A lone arginine ends an exposed, largely hydrophobic strand in the target, a fucolectin tachylectin-4 pentraxin-1 domain-containing protein from Crassostrea gigas. The binder is a 91-residue minibinder. All structures and binding effects here are model predictions, so experiments might show something different.

Target sequence: MTKAAGNASCATVIIRSKAFNSVAQFQGNVTTDQSSTYRYTAEDPKIDLTADLAVNGKFLNHRGGDCAGTNVDGIHIEAWWNISLPDLAIIYKINLMFRQDITRHYGYHVFINKEDINIEGLASLAPVYHEEDEEHPGVQNIIMFPGGIQGKQMYIYQNKSTPTDIDKSDQKNNVLDICEVEIWGI

Starting design: SRRFQMLRAARRILREDSDLSREEMRGLRFETYHTNDEATGEPLDELRITASGSEAVLREADRIAEEVQAEADAAQAENDAAQDAYERRRQ

Predicted starting complex, target first:
């Protein structure tokens, strides 16, 4: 179109933007927390496996000291890890890396919330992803949400005991060992 | 989100750098949308600039779009650089 004084003409121009990893982009402005923090004693000095180790970019998932870790403890302990982004995003892909050479994380849940909520608030919500109860997941877990879902906060949540009759501390399923998290969206 | 950043940029450029009259400015509309990449399912933020009126209004829409696109491209490069830095910390 073009034209002229006294005539209406119309044109439309479209600008688009691509997805990015919010963890990398907002490093320093994300917050993380978890249900408990394991003290890894296999090294000197001993290391607290704080929640932020899952978002520091370090990729050594064969060592227990390089991952965020919750306590290996008694009966009835749910385990969770969370991250809060500075603003609401549209999330289409999560890359979740667990510690290798262990058999945990059966039936873990992922929750994605539009606002920051406490763990108690999850009881009234449905997870956006639920891993199979009968097999442990692999090390790398890529979870896709075609078209994207809105989210400001994510929980990784586990409350399921090991589905087999294994009762050893290194096999307990109510523990999280999370070595890296990426959250891809806009 | 990026769509609101693009919207604010478009409004700023119109307010600060435009030779259009106030009546001509009424021929421009800015709207944001969320769409998907057909091949990947990736969500995309969009700004749409609709121009109605004289050729001056239409040319101004194109100018604003080019400037907003340049700002969006710079922001994307910043995102890419942050990812590269994040990945290098593994080494």

The binder's second strand pairs with the target's backbone from S9 to S17, passing that arginine, R16. Its third helix runs over target V13 and I15 toward F20, A24 and E180. Each candidate is built on the working design, the best so far, and compared with it.

## Candidate 1: H34V

Binder H34, in the first strand, rests on target I90 and hydrogen-bonds to the backbone of G147. With this mutation, the starting design is predicted to be far outperformed.

V34 gives up the hydrogen bond but touches both target I90 and I186. A branched, nonpolar side chain suits a strand and probably fits these isoleucines better than histidine does. This becomes the working design.

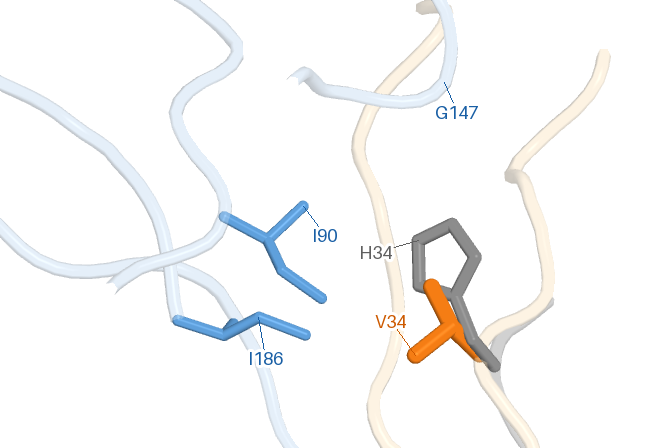
H34V near target I90, G147 and I186, with the old side chain gray, the new one orange and target residues blue. Each close-up shows one of several predicted models, with close polar atoms joined by dashes; the text goes by what most predictions agree on, which may be fewer bonds.

## Candidate 2: R2N

In the working design, R2 of the first helix lies against target Q25. As a result of R2N, predicted affinity decreases.

N2 contacts and hydrogen-bonds to target S17 instead, while binder M6 loses touch with target R16. The new bond may not repay the lost packing. The mutation is set aside.

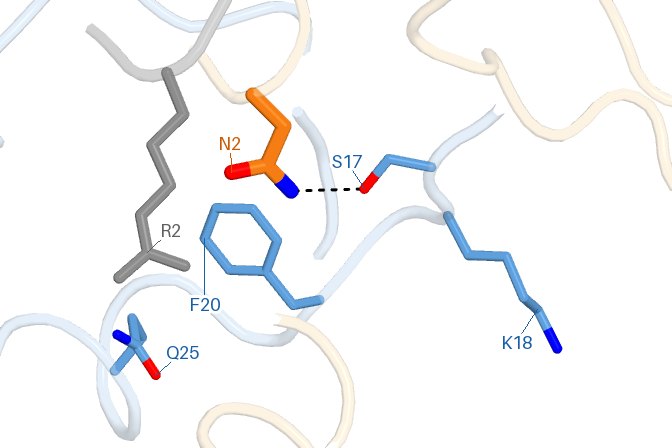
R2N with target S17, K18, F20 and Q25.

## Candidate 3: E42K/Q69E/N79L/E87Y

Binder E42 contacts target A19 and Y92 and hydrogen-bonds to the A19 backbone. Q69 grazes target I15, N79 rests on F20, and E87 sits near the like-charged E182. If these mutations are applied, predicted binding goes down sharply.

The model finds no reliable placement for the binder. Lysine cannot accept a hydrogen bond as E42 can, which may matter, but the mutations cannot be separated. None is kept.

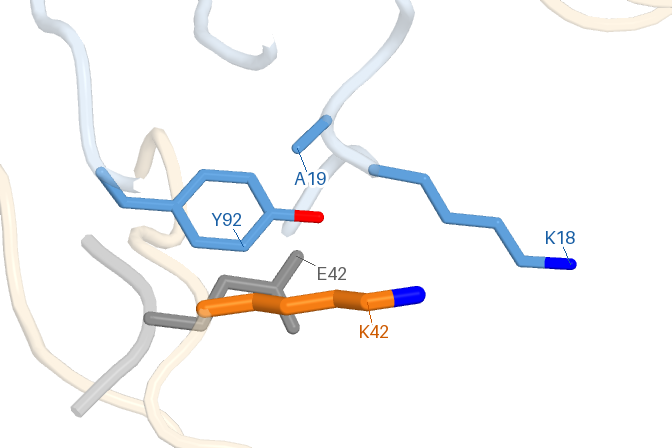
E42K with target K18, A19 and Y92.

## Candidate 4: M6K/L44E/A65N/Y86L

Binder M6 lies along target I15, R16 and S17, L44 brushes R16, S17 and I186, and A65 meets V13. Y86 covers target V23, A24 and G57 and hydrogen-bonds to E180 and the V181 backbone. With the mutations in place, the candidate is expected to bind much worse.

E44 gains a salt bridge to target R16, K6 hydrogen-bonds to S17, and N65 reaches I15. However, L86 cannot make tyrosine's hydrogen bonds, and binder G41 and E42 lose their bonds to the target backbone. These losses probably outweigh the gains, and the set is dropped.

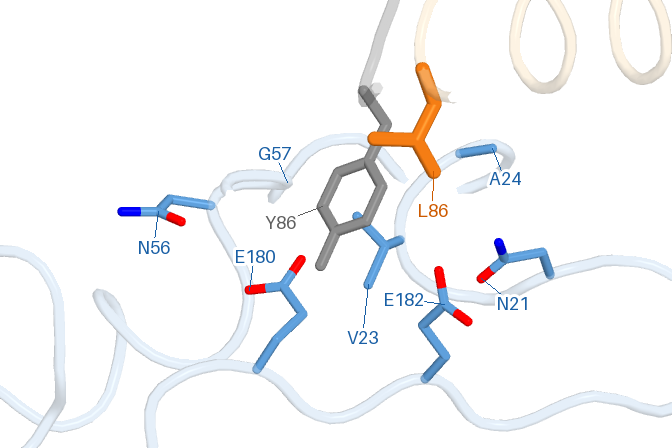
Y86L with target V23, A24, G57 and E180.

## Candidate 5: E46K/R48N/V68I/Q69E

Binder E46 lies on target I14 and forms a salt bridge with R16. R48 skims target T12 to I14, while V68 and, more lightly, Q69 touch I15. Predicted binding deteriorates greatly against the working design.

The complex has no dependable pose. Putting a positive charge opposite target R16 is a likely cause, though it is not tested alone. The working design stands.

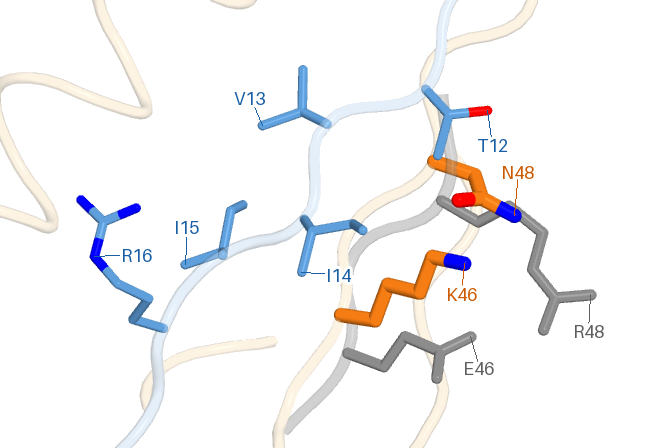
E46K/R48N along target T12 to R16.

## Candidate 6: P43Y/L44K/L58E/Y86K

Binder P43 nestles against target I90, Y92 and I186, with L44 lightly touching R16, S17 and I186. L58 rests on target S9, and Y86 spans V23, A24, G57 and E180. The mutations strongly destabilize the modelled complex.

Again the binder cannot be placed with confidence. Tyrosine may be too large for the proline's niche, and the other mutations put charges where uncharged side chains sat. All are discarded.

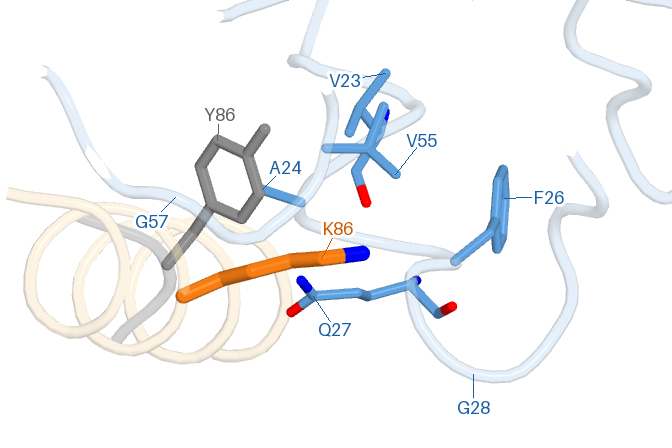
Y86K laid onto the earlier design's pose, near target V23, A24, V55 and G57.

## Candidate 7: G41H/L47Y/D62L/R90I

Binder G41 and L47 form backbone hydrogen bonds with target G147 and I15, respectively. D62 grazes target V13, and R90 lies on F59. If these mutations go ahead, the working design remains by far the better predicted binder.

Y47 keeps its backbone bond and adds side-chain contact with target I15, I90 of the binder meets target G57 and F59, and L62 still only grazes V13. H41 loses steady contact, suggesting that the close approach to target G147 may need glycine. Nothing carries forward.

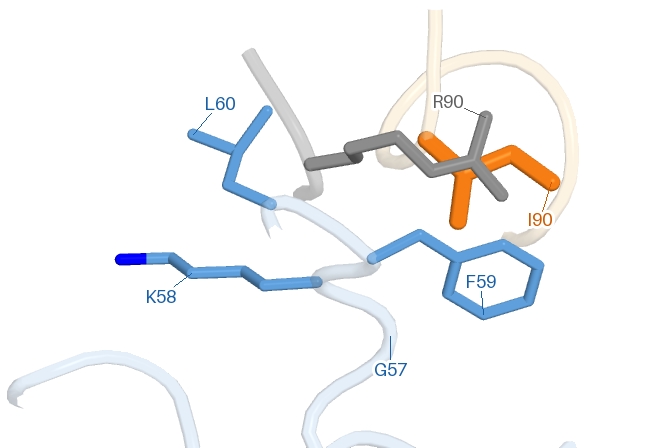
R90I with target G57, K58, F59 and L60.

## Candidate 8: R2N/R48Y/N79Q

Binder R2 touches target Q25, R48 skims T12 to I14, and N79 rests on F20. As a result of these mutations, predicted affinity increases.

N2 again hydrogen-bonds to target S17, Y48 settles on T12 and I14, and Q79 stays on F20. Since R2N alone is unfavorable, the gain probably comes from the other mutations or the combination. An aromatic ring is a plausible cover for the strand's branched side chains. This is the new working design.

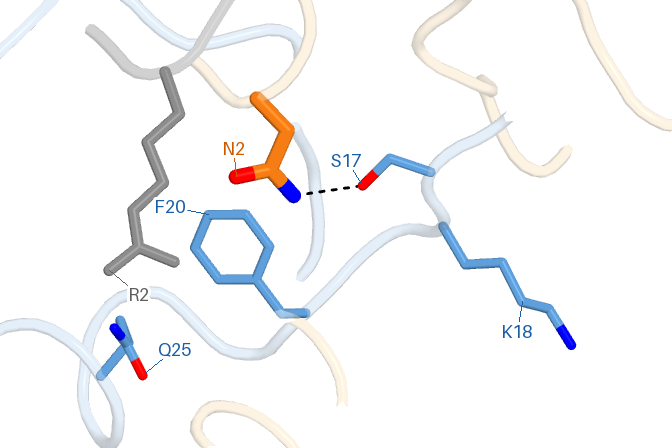
R2N beside target S17, K18, F20 and Q25.

## Candidate 9: N36I/A72M/A74V/Q76I

Binder N36 lightly touches target G147, A72 brushes I15, and Q76 grazes S17 and K18. A74 has no steady contact. With these applied, predicted binding falls steeply.

I36 presses on target G147, but M72 and I76 make only glancing contact and V74 has no steady partner. Binder D80 gains a salt bridge to target K18, while R89 loses a hydrogen bond to the N56 backbone. The contacts do not explain so large a drop. The set is not kept.

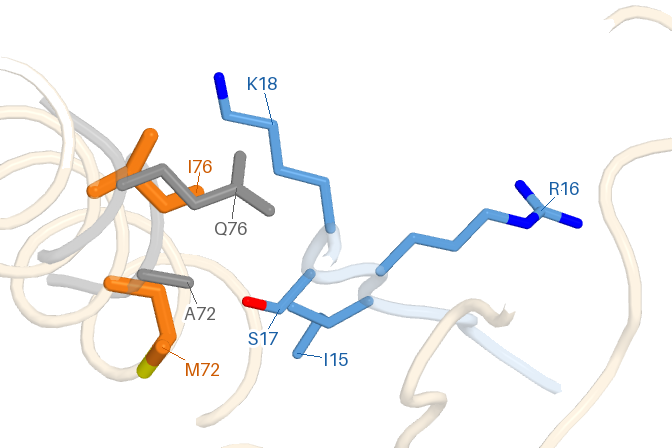
Q76I/A72M near target I15, R16, S17 and K18.

## Candidate 10: D17E/M25R/T35S/Q76I

Binder D17, M25 and T35 have no steady contact with the target, and Q76 grazes target S17 and K18. With the mutations in place, the candidate is expected to bind better.

I76 now lies against target K18, which also forms a salt bridge with binder D80. S35 brushes target R16, E17 and R25 stay off the interface, and binder R90 loses its salt bridge to target E182. Isoleucine may suit the lysine's nonpolar stem, but Q76I also appears in candidate 9, so it cannot take the credit alone. All these mutations enter the working design.

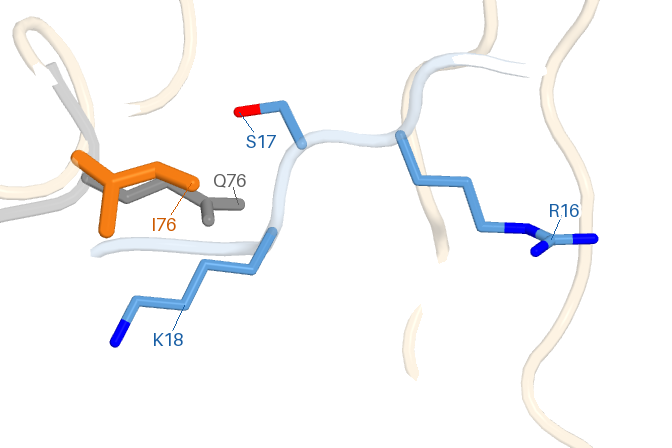
Q76I with target R16, S17 and K18.

## Candidate 11: E46K/Q69R/Q79N

Binder E46 contacts target I14 and pairs with R16, Q69 rests on I15, and Q79 on F20. Against the working design, predicted binding deteriorates severely.

The binder shifts position. K46 keeps target I14 but loses R16, R69 moves to V13 and the I14 backbone, and N79 moves to Q25. As in candidate 5, charge reversal beside target R16 is a reasonable suspect. The mutations are dropped.

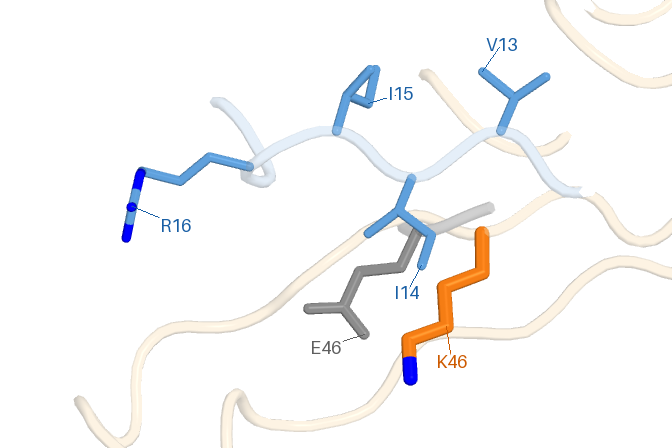
E46K with target V13, I14, I15 and R16.

## Candidate 12: I49N/I76S/E87Y/R89L

Binder I49 pairs with the backbone of target V13 and leans on I15. I76 lies on target K18, E87 is near E182, and R89 hydrogen-bonds to Q27. These mutations are predicted to destabilize the complex greatly.

No trustworthy pose emerges. Polar asparagine probably suits target I15 poorly, serine offers K18 little surface, and leucine cannot hydrogen-bond to Q27. The working design is unchanged.

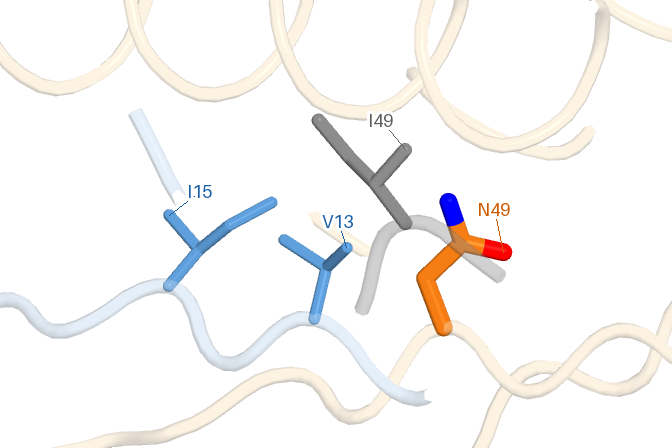
I49N with target V13 and I15.

## Candidate 13: M6L/E46M/L47I/A65F

Binder M6 touches target I15, E46 engages I14 and R16, L47 pairs with the I15 backbone, and A65 meets V13. If these mutations go ahead, the working design is still much the stronger predicted binder.

The strand pairing appears to slip by a residue: I47 bonds to target I14, and binder A51 to C10. M46 moves onto target V13 and I15, F65 onto T12 and I14, and L6 onto R16. Losing the salt bridge or adding bulk at position 65 could drive the slip. None is retained.

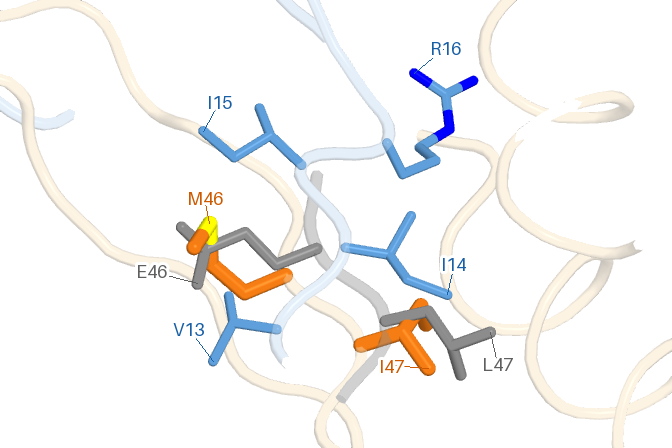
E46M/L47I along target V13 to R16.

## Candidate 14: L58R

Binder L58, in the third helix, rests on target S9 at one end of the strand pairing. As a result of L58R, predicted affinity decreases sharply.

R58 only grazes target S9, and binder S52 loses contact with target C10. Binder R90 regains its salt bridge to target E182, apparently to little effect. Leucine probably holds this end together better than a flexible, charged side chain, and it stays.

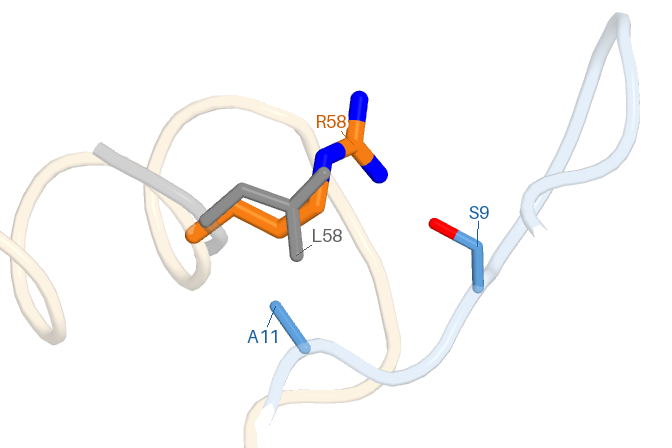
L58R with target S9 and A11.

## Candidate 15: I76Q/Q79N/A82L

Binder I76 lies on target K18, Q79 on F20, and A82 on A24. If these are applied, predicted binding goes far down.

Q76 and N79 hydrogen-bond to the target's K18 backbone and Q25, respectively, but binder D80 loses its salt bridge to K18. L82 only brushes target A24 and Q25, so it may be too bulky to seat there. The set is discarded.

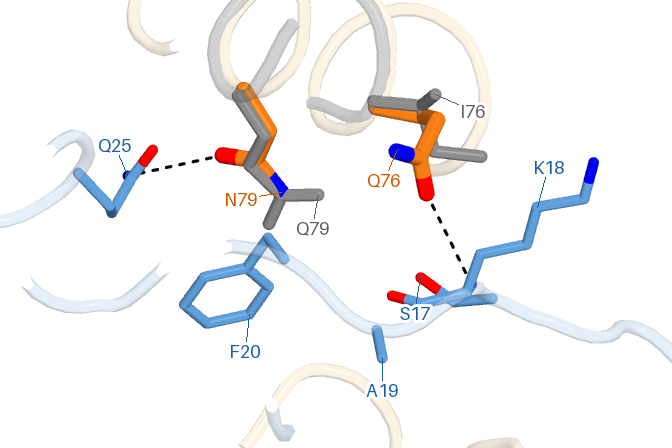
Q79N/I76Q near target S17, K18, F20 and Q25.

## Final design

Candidate 10 is the best overall. It carries R2N/D17E/M25R/H34V/T35S/R48Y/Q76I/N79Q, has a confidently modelled interface, and is predicted to bind far better than the starting design.

Final sequence: SNRFQMLRAARRILREESDLSREERRGLRFETYVSNDEATGEPLDELYITASGSEAVLREADRIAEEVQAEADAAIAEQDAAQDAYERRRQ

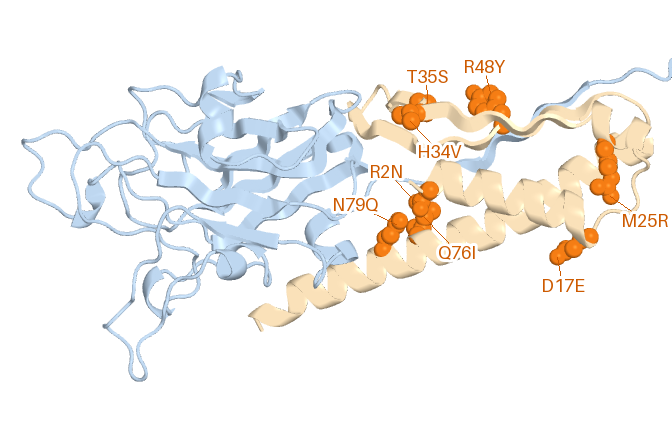
The final complex, with the target pale blue, the binder pale orange and side chains that differ from the start as orange spheres.

The predictions favor a binder strand paired in register with target S9 to S17, with acidic E46 facing R16, aromatic Y48 over T12 and I14, and nonpolar I49 against I15. They favor compact V34 and P43 on target I90 and I186, and glycine at binder position 41 beside target G147.

Along the third helix, the preferred pattern is leucine at 58, alanine at 65 and 82, I76 and D80 at target K18, and Q79 on F20. Binder Y86 supplies both a ring for target V23 and A24 and a hydrogen bond to E180.

The predictions argue against a positive charge opposite target R16, charge at binder position 58, bulk at the small positions, and trading existing packing for extra hydrogen bonds. Only positions 2, 34 and 58 are tested singly, so the other preferences are inferences from grouped mutations and modelled contacts.